# Nanobody swaps at the YqeC interface

The target was the putative selenium-dependent hydroxylase accessory protein YqeC from Megasphaera.

Target sequence: MNIVVYKKDSDEHVSTLWEGIGRILPELARTDVPVVLAVTGAGGKTTCIAALARELMDRGKRVLVVTTTHMYQPERYGVLTDDAAAIVRQMRETGIAVAGLPCDGGKISYIGDAAYHTAARHADVVLVEADGSRRLPFKVPGANEPVLPARCDAVLSIAGLSALGRSLQAVCFRWNEAADAARRFGRTFPQEAADGTVPLSISLFARLWQNCCLSGMAWDIPVLPVLNQADTPQHRIAASLIFQEMDLPAGLITSFAGKEGIPCI

Starting nanobody, numbered sequentially rather than by an antibody scheme: QVQLQESGGGLVQAGGSLRLSCAASAAISRFEIMGWYRQAPGKERAAAAAATRSGHASAADSVKGRFTISRDNAKNTVYLQMNSLKPEDTAVYYCAAINYDTFEVDYWGQGTQVTVSS

Backbone model:
């Protein structure tokens, strides 16, 4: 696992995702109430959730993982019911509960507000998978995405660097909805993206992500940009260039490729 | 065809500095991204630094703060300033022109050896 805190005047290597989040959003690291993080976008959302959940469990924290849409059934820590007592028991016993109601396609769905609010009060951190990506490395939000919980302390917005240099239509879920997304956000649509065969250059990645993806998260909630799949030095350099092109003050550059294997829940 | 030729390599003591130069046979302003890669003994070639035409630059974590890439359009040359050199920086250093659209290297230099002694 490789995690870099990007900032305009320096980059800093940190050992955990939670440390990286705390360097950018220090208020989250000190709350007495459950911290609720929504995770949106594409390019390894479930991997980032799994990594964060496991590192928090190893620190003795109780973690609730849910989806407001659909996610694949967990391999571990699953509680496939809306019984809040069972969910809380799982968190107490192991540190992690991945709660959801079984649905078609080997997936789970939202547990409902009653079960969610009861279980969330017993967590230290709640992680919410708030949209789908069809396992692609990049995406544009649909008109009704993301689906945020009523209280959300921050949004982790993820895009995958494996999309670079590949055709837009091959790597971007909802690529043909980007013009509509830019309009909803009052932003400039990058016209070259009207052609799905265009390669996703550093500049197009930056403009598309900024104008059609991150801008749609103009809530009164902090948004933490995350560039994942930074698996090579070239990808890590590209991530820094993307953040500079976007003129972002801070973000995370992450990789889970390595000898340790991919985190699992 | 574009030819890239590196110079400025050599032997240097740890803590020392070197400046690598890369002369291009075509105007470097044609290339959106220019970079330096290095290959240490027994390792794969890896990106060390890159700069865009717009003036953005970044370096790999292992050399950040010590290595600086720059472009001089008037001399048609790309530089790598290497400070506070460590024995781990011993490698063959390659200049590269990176394809803006595909994010792959279009042209490689021949390479220049940098050796950092203890």
């Amino acid at each position: 696992m490789n995690i870099v805190v990007y900032k305009k005047d320096s980059d800093e290597h940190v050992s955990t995702l939670w440390e990286g989040i705390g360097r950018i959003l220090p208020e989250l690291a000190r709350t007495d109430v459950p911290v609720v993080l929504a995770v949106t976008g594409a390019g390894g959302k479930t991997t980032c959730i799994a990594a964060l959940a496991r590192e928090l469990m190893d620190r003795g924290k109780r973690v609730l993982v849910v989806t407001t849409t659909h996610m694949y059934q967990p391999e571990r820590y699953g509680v496939l019911t809306d019984d809040a007592a069972a969910i809380v028991r799982q968190m107490r016993e192991t540190g992690i509960a991945v709660a959801g109601l079984p649905c078609d396609g080997g997936k789970i769905s939202y547990i409902g507000d009653a079960a969610y609010h009861t279980a969330a009060r017993h967590a230290d951190v709640v992680l919410v998978e708030a949209d789908g990506s069809r396992r692609l490395p990049f995406k544009v939000p649909g008109a009704n995405e993301p689906v945020l919980p009523a209280r959300c302390d921050a949004v982790l917005s993820i895009a995958g660097l494996s999309a670079l240099g590949r055709s837009l239509q091959a790597v971007c879920f909802r690529w043909n909805e980007a013009a509509d997304a830019a309009r909803r956000f009052g932003r400039t649509f990058p016209q070259e993206a009207a052609d799905g065969t265009v390669p996703l250059s550093i500049s197009l990645f930056a403009r598309l992500w900024q104008n059609c993806c991150l801008s749609g998260m103009a809530w009164d909630i902090p948004v933490l940009p995350v560039l994942n799949q930074a698996d090579t030095p070239q990808h890590r350099i590209a991530a820094s260039l993307i953040f500079q092109e976007m003129d972002l003050p801070a973000g995370l550059i992450t990789s889970f490729a390595g000898k340790e294997g991919i985190p699992c829940i | 065809q574009v030819q890239l030729q590196e110079s400025g390599g050599g032997l240097v003591q740890a803590g020392g500095s070197l400046r690598l130069s890369c002369a291009a046979s075509a105007a470097i302003s044609r290339f959106e991204i220019m970079g330096w890669y290095r290959q240490a003994p027994g390792k794969e070639r890896a990106a060390a630094a890159a700069a865009t035409r717009s003036g953005h630059a970044s370096a790999a974590d292992s050399v950040k703060g010590r290595f600086t890439i720059s472009r001089d359009n008037a001399k048609n040359t790309v530089y790598l300033q290497m400070n506070s050199l460590k024995p781990e920086d011993t490698a063959v250093y390659y200049c590269a022109a990176i394809n803006y659209d595909t994010f792959e290297v279009d042209y490689w230099g021949q390479g220049t050896q940098v050796t950092v002694s203890s």

All structures and outcomes here were computed predictions, not measurements.

## The CDR2 and CDR3 contacts

Round 1 tried Ala57→Ile + Phe103→Lys, and the calculation strongly disfavored it. In the starting binder, CDR2's Ala57 made a backbone hydrogen bond to target Gln244, while CDR3's Phe103 rested against target Leu164, Ile202, Gln234 and Ala238. The variant could not be placed reliably. A charge in that largely hydrophobic patch was a plausible cause, but the swaps were not tested separately.

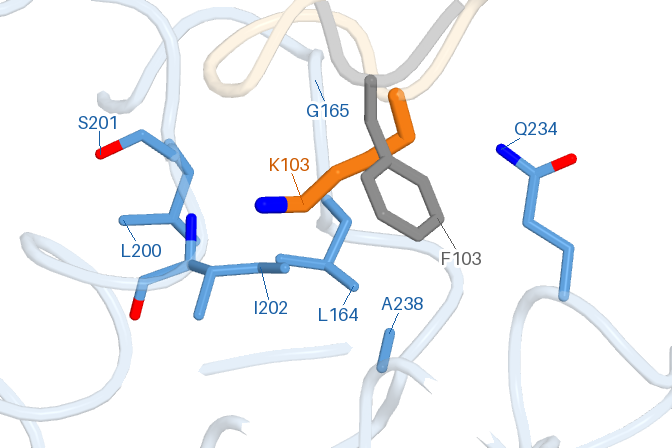
Phe103→Lys overlaid on the earlier pose, with the old side chain gray, the new one orange, and target residues including Leu164, Ile202 and Gln234 blue. Here and below, any dashes link polar atoms that lie close in one sampled model; the text counts only contacts that most of the models share.

In round 2, His56→Gly was predicted to diminish binding sharply. The CDR2 histidine had leaned on target Gln244 and Glu245, and without it no dependable binding mode emerged. Glycine removes the side chain and loosens the backbone, and either may have mattered.

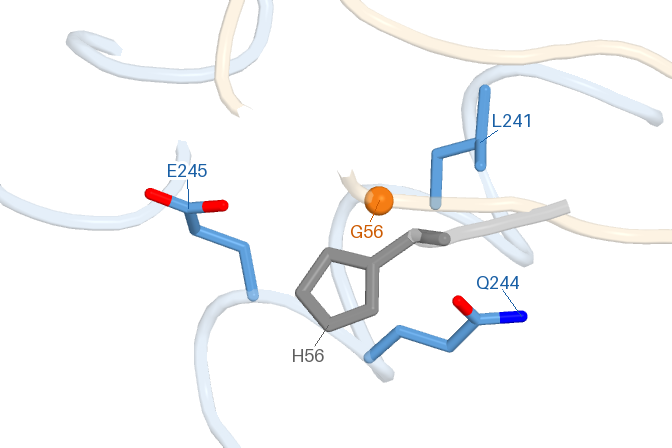
His56→Gly beside target Leu241, Gln244 and Glu245.

Ser58→Lys, in round 3, was far inferior to the starting design by the score. This CDR2 serine had hydrogen-bonded to target Ser240 and touched Leu241. The variant's placement was uncertain, perhaps because a long, charged side chain could not fit so close to the target helix.

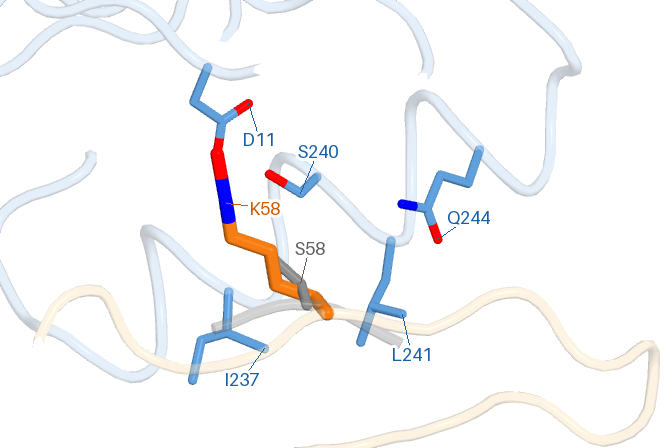
Ser58→Lys near target Ile237, Ser240 and Leu241.

With His56→Asn + Tyr100→Pro in round 4, the modelled interface improved, making this the best design so far. Asn56 kept contact with target Gln244 but not Glu245. In CDR3, Tyr100 had lain against target Ser201 and Ser203, whereas proline only grazed Ser201 and Ile202. Framework Ala47 also lost target Pro233. These thinner contacts did not explain the gain, and neither swap could be credited alone.

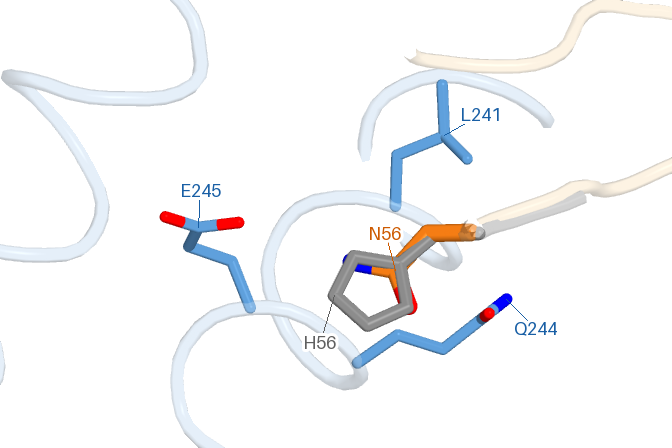
His56→Asn with target Leu241, Gln244 and Glu245.

Round 5 added Ser58→Ala, which was predicted to boost binding and was kept. The serine had by then been touching target Ile237 and hydrogen-bonding to Ser240. Alanine gave up that bond and nestled against Ile237 and Leu241, suggesting that a small nonpolar group suited this helix face. Elsewhere, binder Ala47 regained target Pro233, Asn56 hydrogen-bonded to target Glu245, and Phe103 reached target His235.

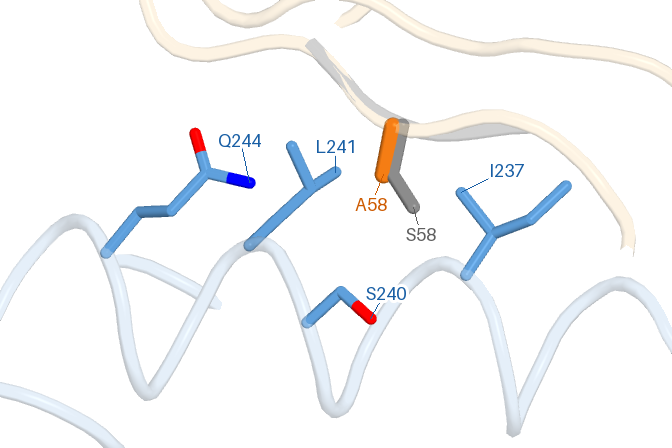
Ser58→Ala facing target Ile237, Ser240 and Leu241.

## Around target Ile202 and Ile237

The modelled interaction got stronger with Ile33→Pro in round 6, and the swap was carried forward. This CDR1 position had touched target Ile202, and as proline it also met Leu241. Binder Thr52 gained a hydrogen bond to target Glu245, while Ala58 lost target Ile237. The compact ring may have bridged the hydrophobic residues or steadied the loop.

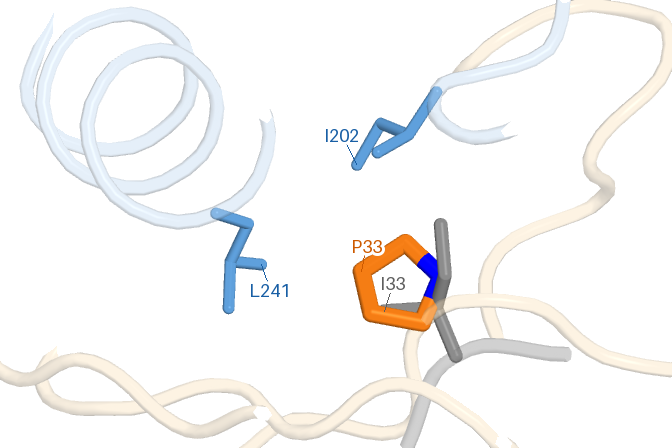
Ile33→Pro with target Ile202 and Leu241.

Round 7 tested Phe103→Glu, and the modelled interface deteriorated badly. Glutamate kept target Leu164 and the backbone hydrogen bond to Gln234, touched Gly165, and bonded to the backbone of Ile202. However, the ring's packing against Ile202, Gln234, His235 and Ala238 was gone. The new bond probably could not repay that loss and the cost of taking a charge out of water.

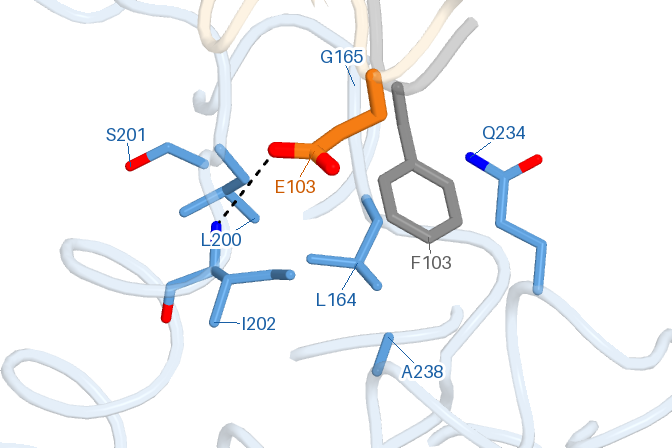
Phe103→Glu among target Leu164, Gly165, Ile202 and Gln234.

Ala59→Thr left the score essentially unchanged in round 8 and was not adopted. Both side chains, at the edge of CDR2, merely brushed target Ile237, so there was apparently little to gain or lose.

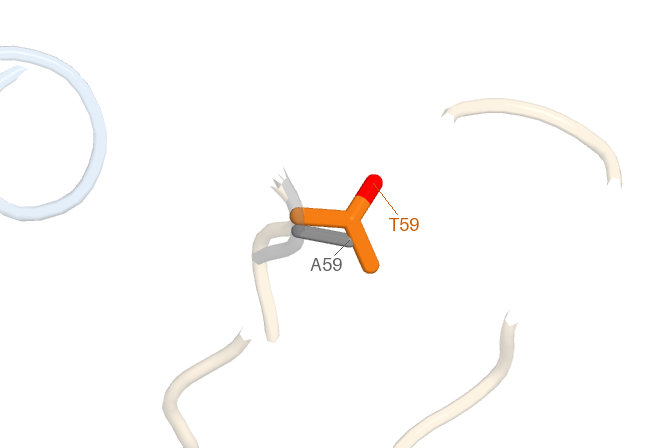
Ala59→Thr, with no target residue close enough to be drawn.

In round 9, the calculation disfavored Phe103→Leu. Leucine held on to target Leu164 and Ile202 but lost Gln234, His235 and Ala238, along with the backbone hydrogen bond. Binder Ala58 regained target Ile237, and Ala47 lost target Pro233. Hydrophobic character alone seemed insufficient without the reach of the flat ring.

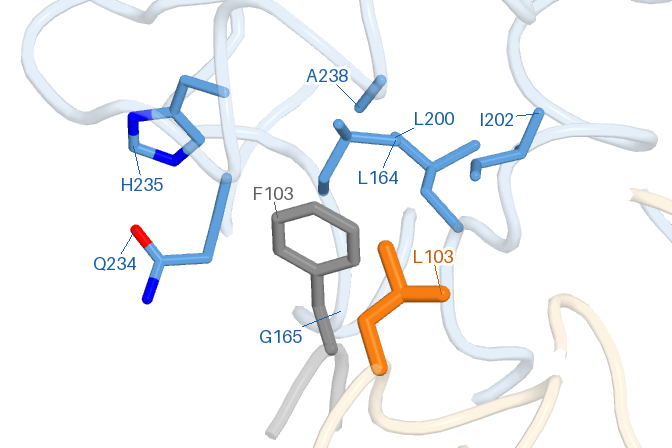
Phe103→Leu near target Leu164, Ile202, His235 and Ala238.

## Target Glu245 and the Leu164 patch

Round 10's Phe31→Ile + Asn56→His was inferior by the score to the best design so far. Position 31 in CDR1 had no consistent target contact before or after. Histidine lay against target Gln244 and Glu245 without asparagine's hydrogen bond to the latter. Binder Thr52 also lost its bond to that glutamate, and Pro33 lost target Leu241. Those losses may have contributed, though an indirect effect of Ile31 could not be excluded.

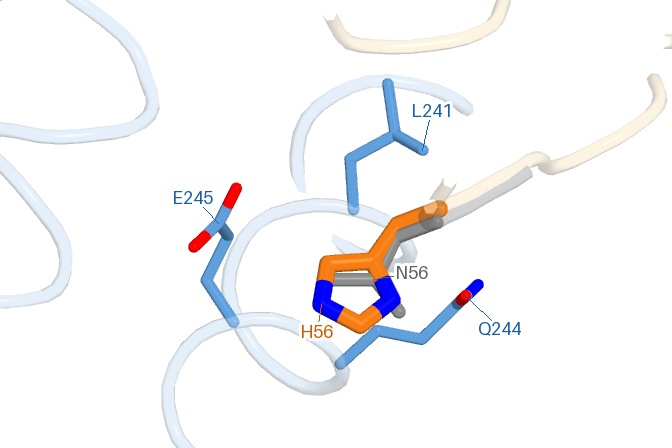
Asn56→His beside target Leu241, Gln244 and Glu245.

Phe103→Ile made the modelled interaction weaker in round 11. Isoleucine contacted target Leu164, Gly165 and Ser201, abandoning Ile202, Gln234, His235 and Ala238. Framework Tyr37 still touched target Gln234 but no longer hydrogen-bonded to it, and binder Thr52 and Ser54 lost their bonds to target Glu245. The shorter, branched side chain may have shifted how the whole binder sat.

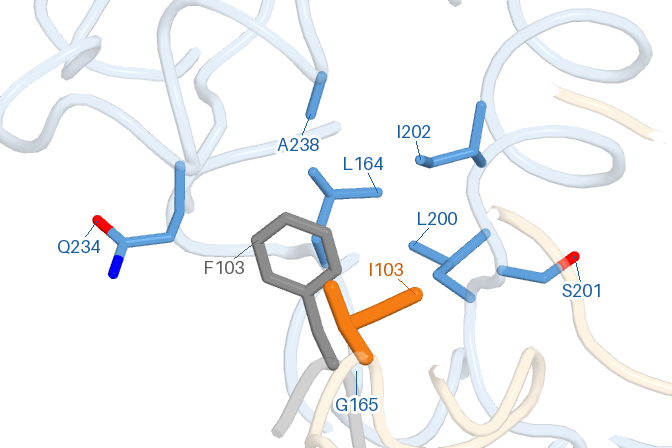
Phe103→Ile with target Leu164, Gly165, Ser201 and Ile202.

Round 12 combined Asn56→Lys + Pro100→Lys, which left predicted binding about level, so neither was kept. Lys56 lay along target Gln244 and Glu245, without asparagine's hydrogen bond. Lys100 rested on target Ser201, which proline had only skimmed, and binder Glu32 gained a hydrogen bond to target Ser203. Both positions may have been exposed enough to tolerate lysine, or opposing effects may have cancelled.

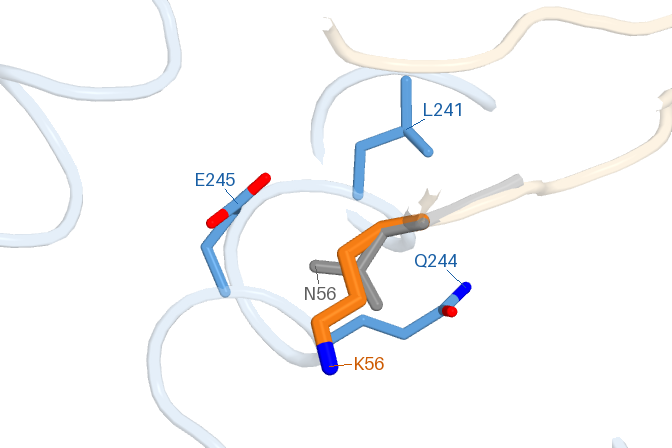
Asn56→Lys alongside target Leu241, Gln244 and Glu245.

Pro100→Ile + Phe103→Met, in round 13, was predicted to diminish binding greatly. Ile100, like proline, hardly reached target Ser201. Of the ring's partners, Met103 retained only target Ile202, and binder Tyr37 lost its hydrogen bond to target Gln234. Flexible methionine was plausibly a poor substitute for the ring, although the pairing left each swap's share unknown.

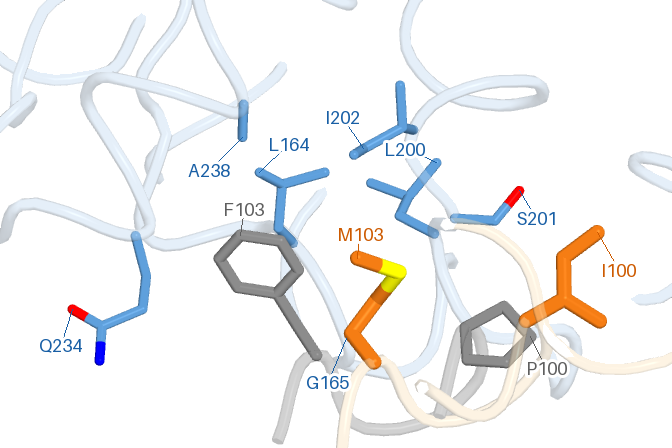
Pro100→Ile + Phe103→Met near target Leu164, Ser201, Ile202 and Gln234.

## The Pro199 loop and the Leu241 helix

In round 14, Asp101→Glu was neither favored nor disfavored by the calculation, and aspartate stayed. Either acid at this CDR3 position rested on target Pro199, so the extra length found no new partner.

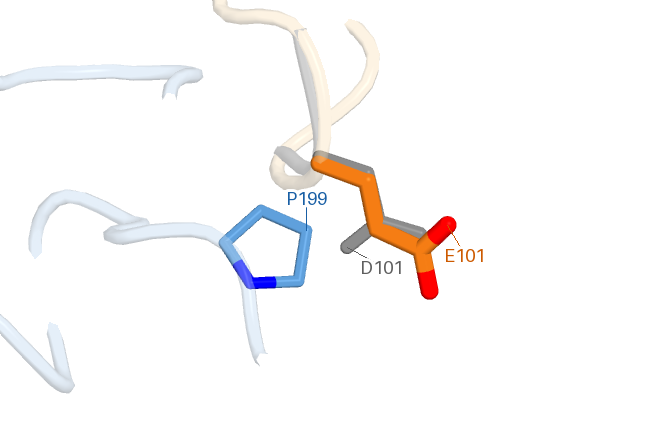
Asp101→Glu next to target Pro199.

The modelled interaction held steady with Thr52→Val + Ser54→Asn in round 15, and these CDR2 swaps were set aside. Valine preserved threonine's contact with target Leu241 but had no hydroxyl to offer Glu245, and Asn54 made no lasting contact where serine had bonded to that glutamate. Binder Asn56 lost its bond there too, and Pro33 lost target Leu241. The bonds to Glu245 therefore looked dispensable, which also made them a doubtful explanation for round 10.

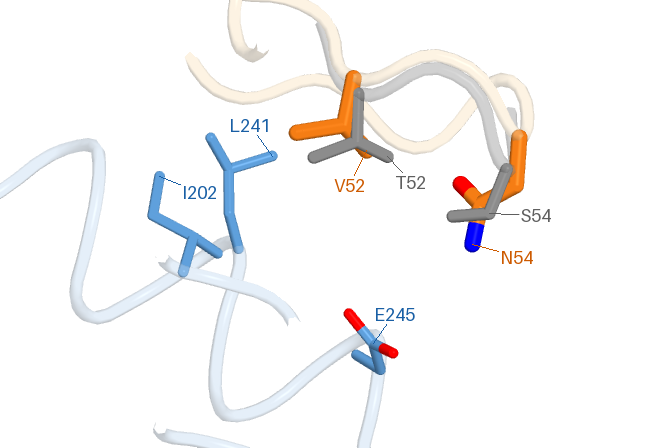
Thr52→Val + Ser54→Asn with target Ile202, Leu241 and Glu245.

Round 16 tried Asp101→Ser, which was comparable by the score and was not retained. Serine touched target Pro199 as aspartate had, although binder Pro33 lost target Leu241. A negative charge appeared unnecessary here.

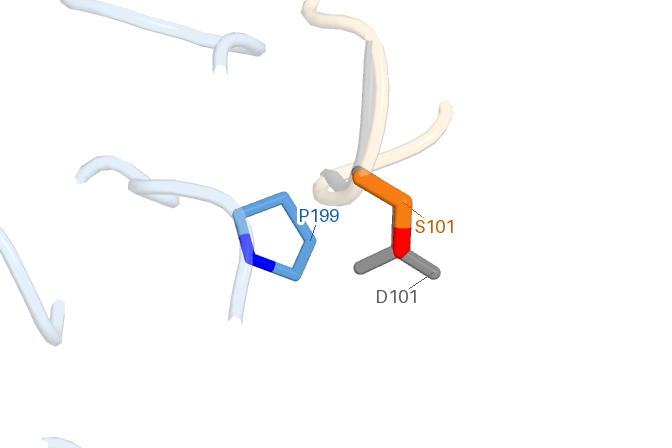
Asp101→Ser beside target Pro199.

## The whole interface

The overall best design came from round 6 and carried Ile33→Pro + His56→Asn + Ser58→Ala + Tyr100→Pro. It was far superior to the start by the score, and its interface was predicted with confidence.

Final sequence: QVQLQESGGGLVQAGGSLRLSCAASAAISRFEPMGWYRQAPGKERAAAAAATRSGNAAAADSVKGRFTISRDNAKNTVYLQMNSLKPEDTAVYYCAAINPDTFEVDYWGQGTQVTVSS

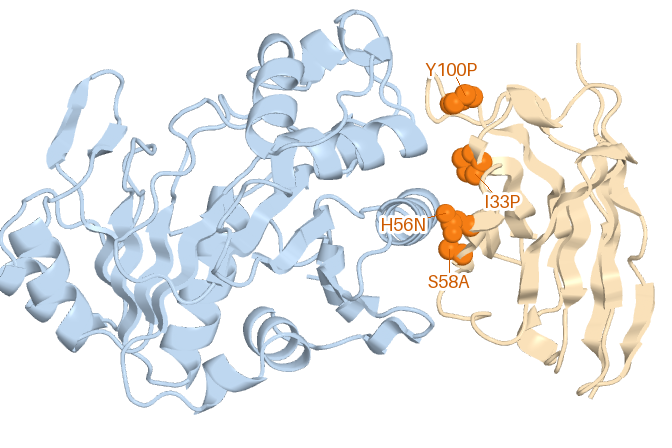
The final complex, with the target pale blue, the binder pale orange, and side chains that differ from the start as orange spheres.

Above all, the predictions favored phenylalanine at binder position 103, where its ring spanned target Leu164, Ile202, Gln234, His235 and Ala238. Against target Leu241 they favored compact nonpolar residues, alanine at 58 and proline at 33. Position 56 seemed to need a side chain reaching target Gln244, with asparagine in the best design. Binder Tyr37, Ala47, Asp61 and Lys64 supplied framework contacts, including a salt bridge from Lys64 to target Asp11, but were never varied.

Positions 52, 54, 59, 100 and 101 each tolerated some change. By these predictions, the things to avoid were glycine at 56, lysine at 58, and any charged or aliphatic replacement for the ring at 103.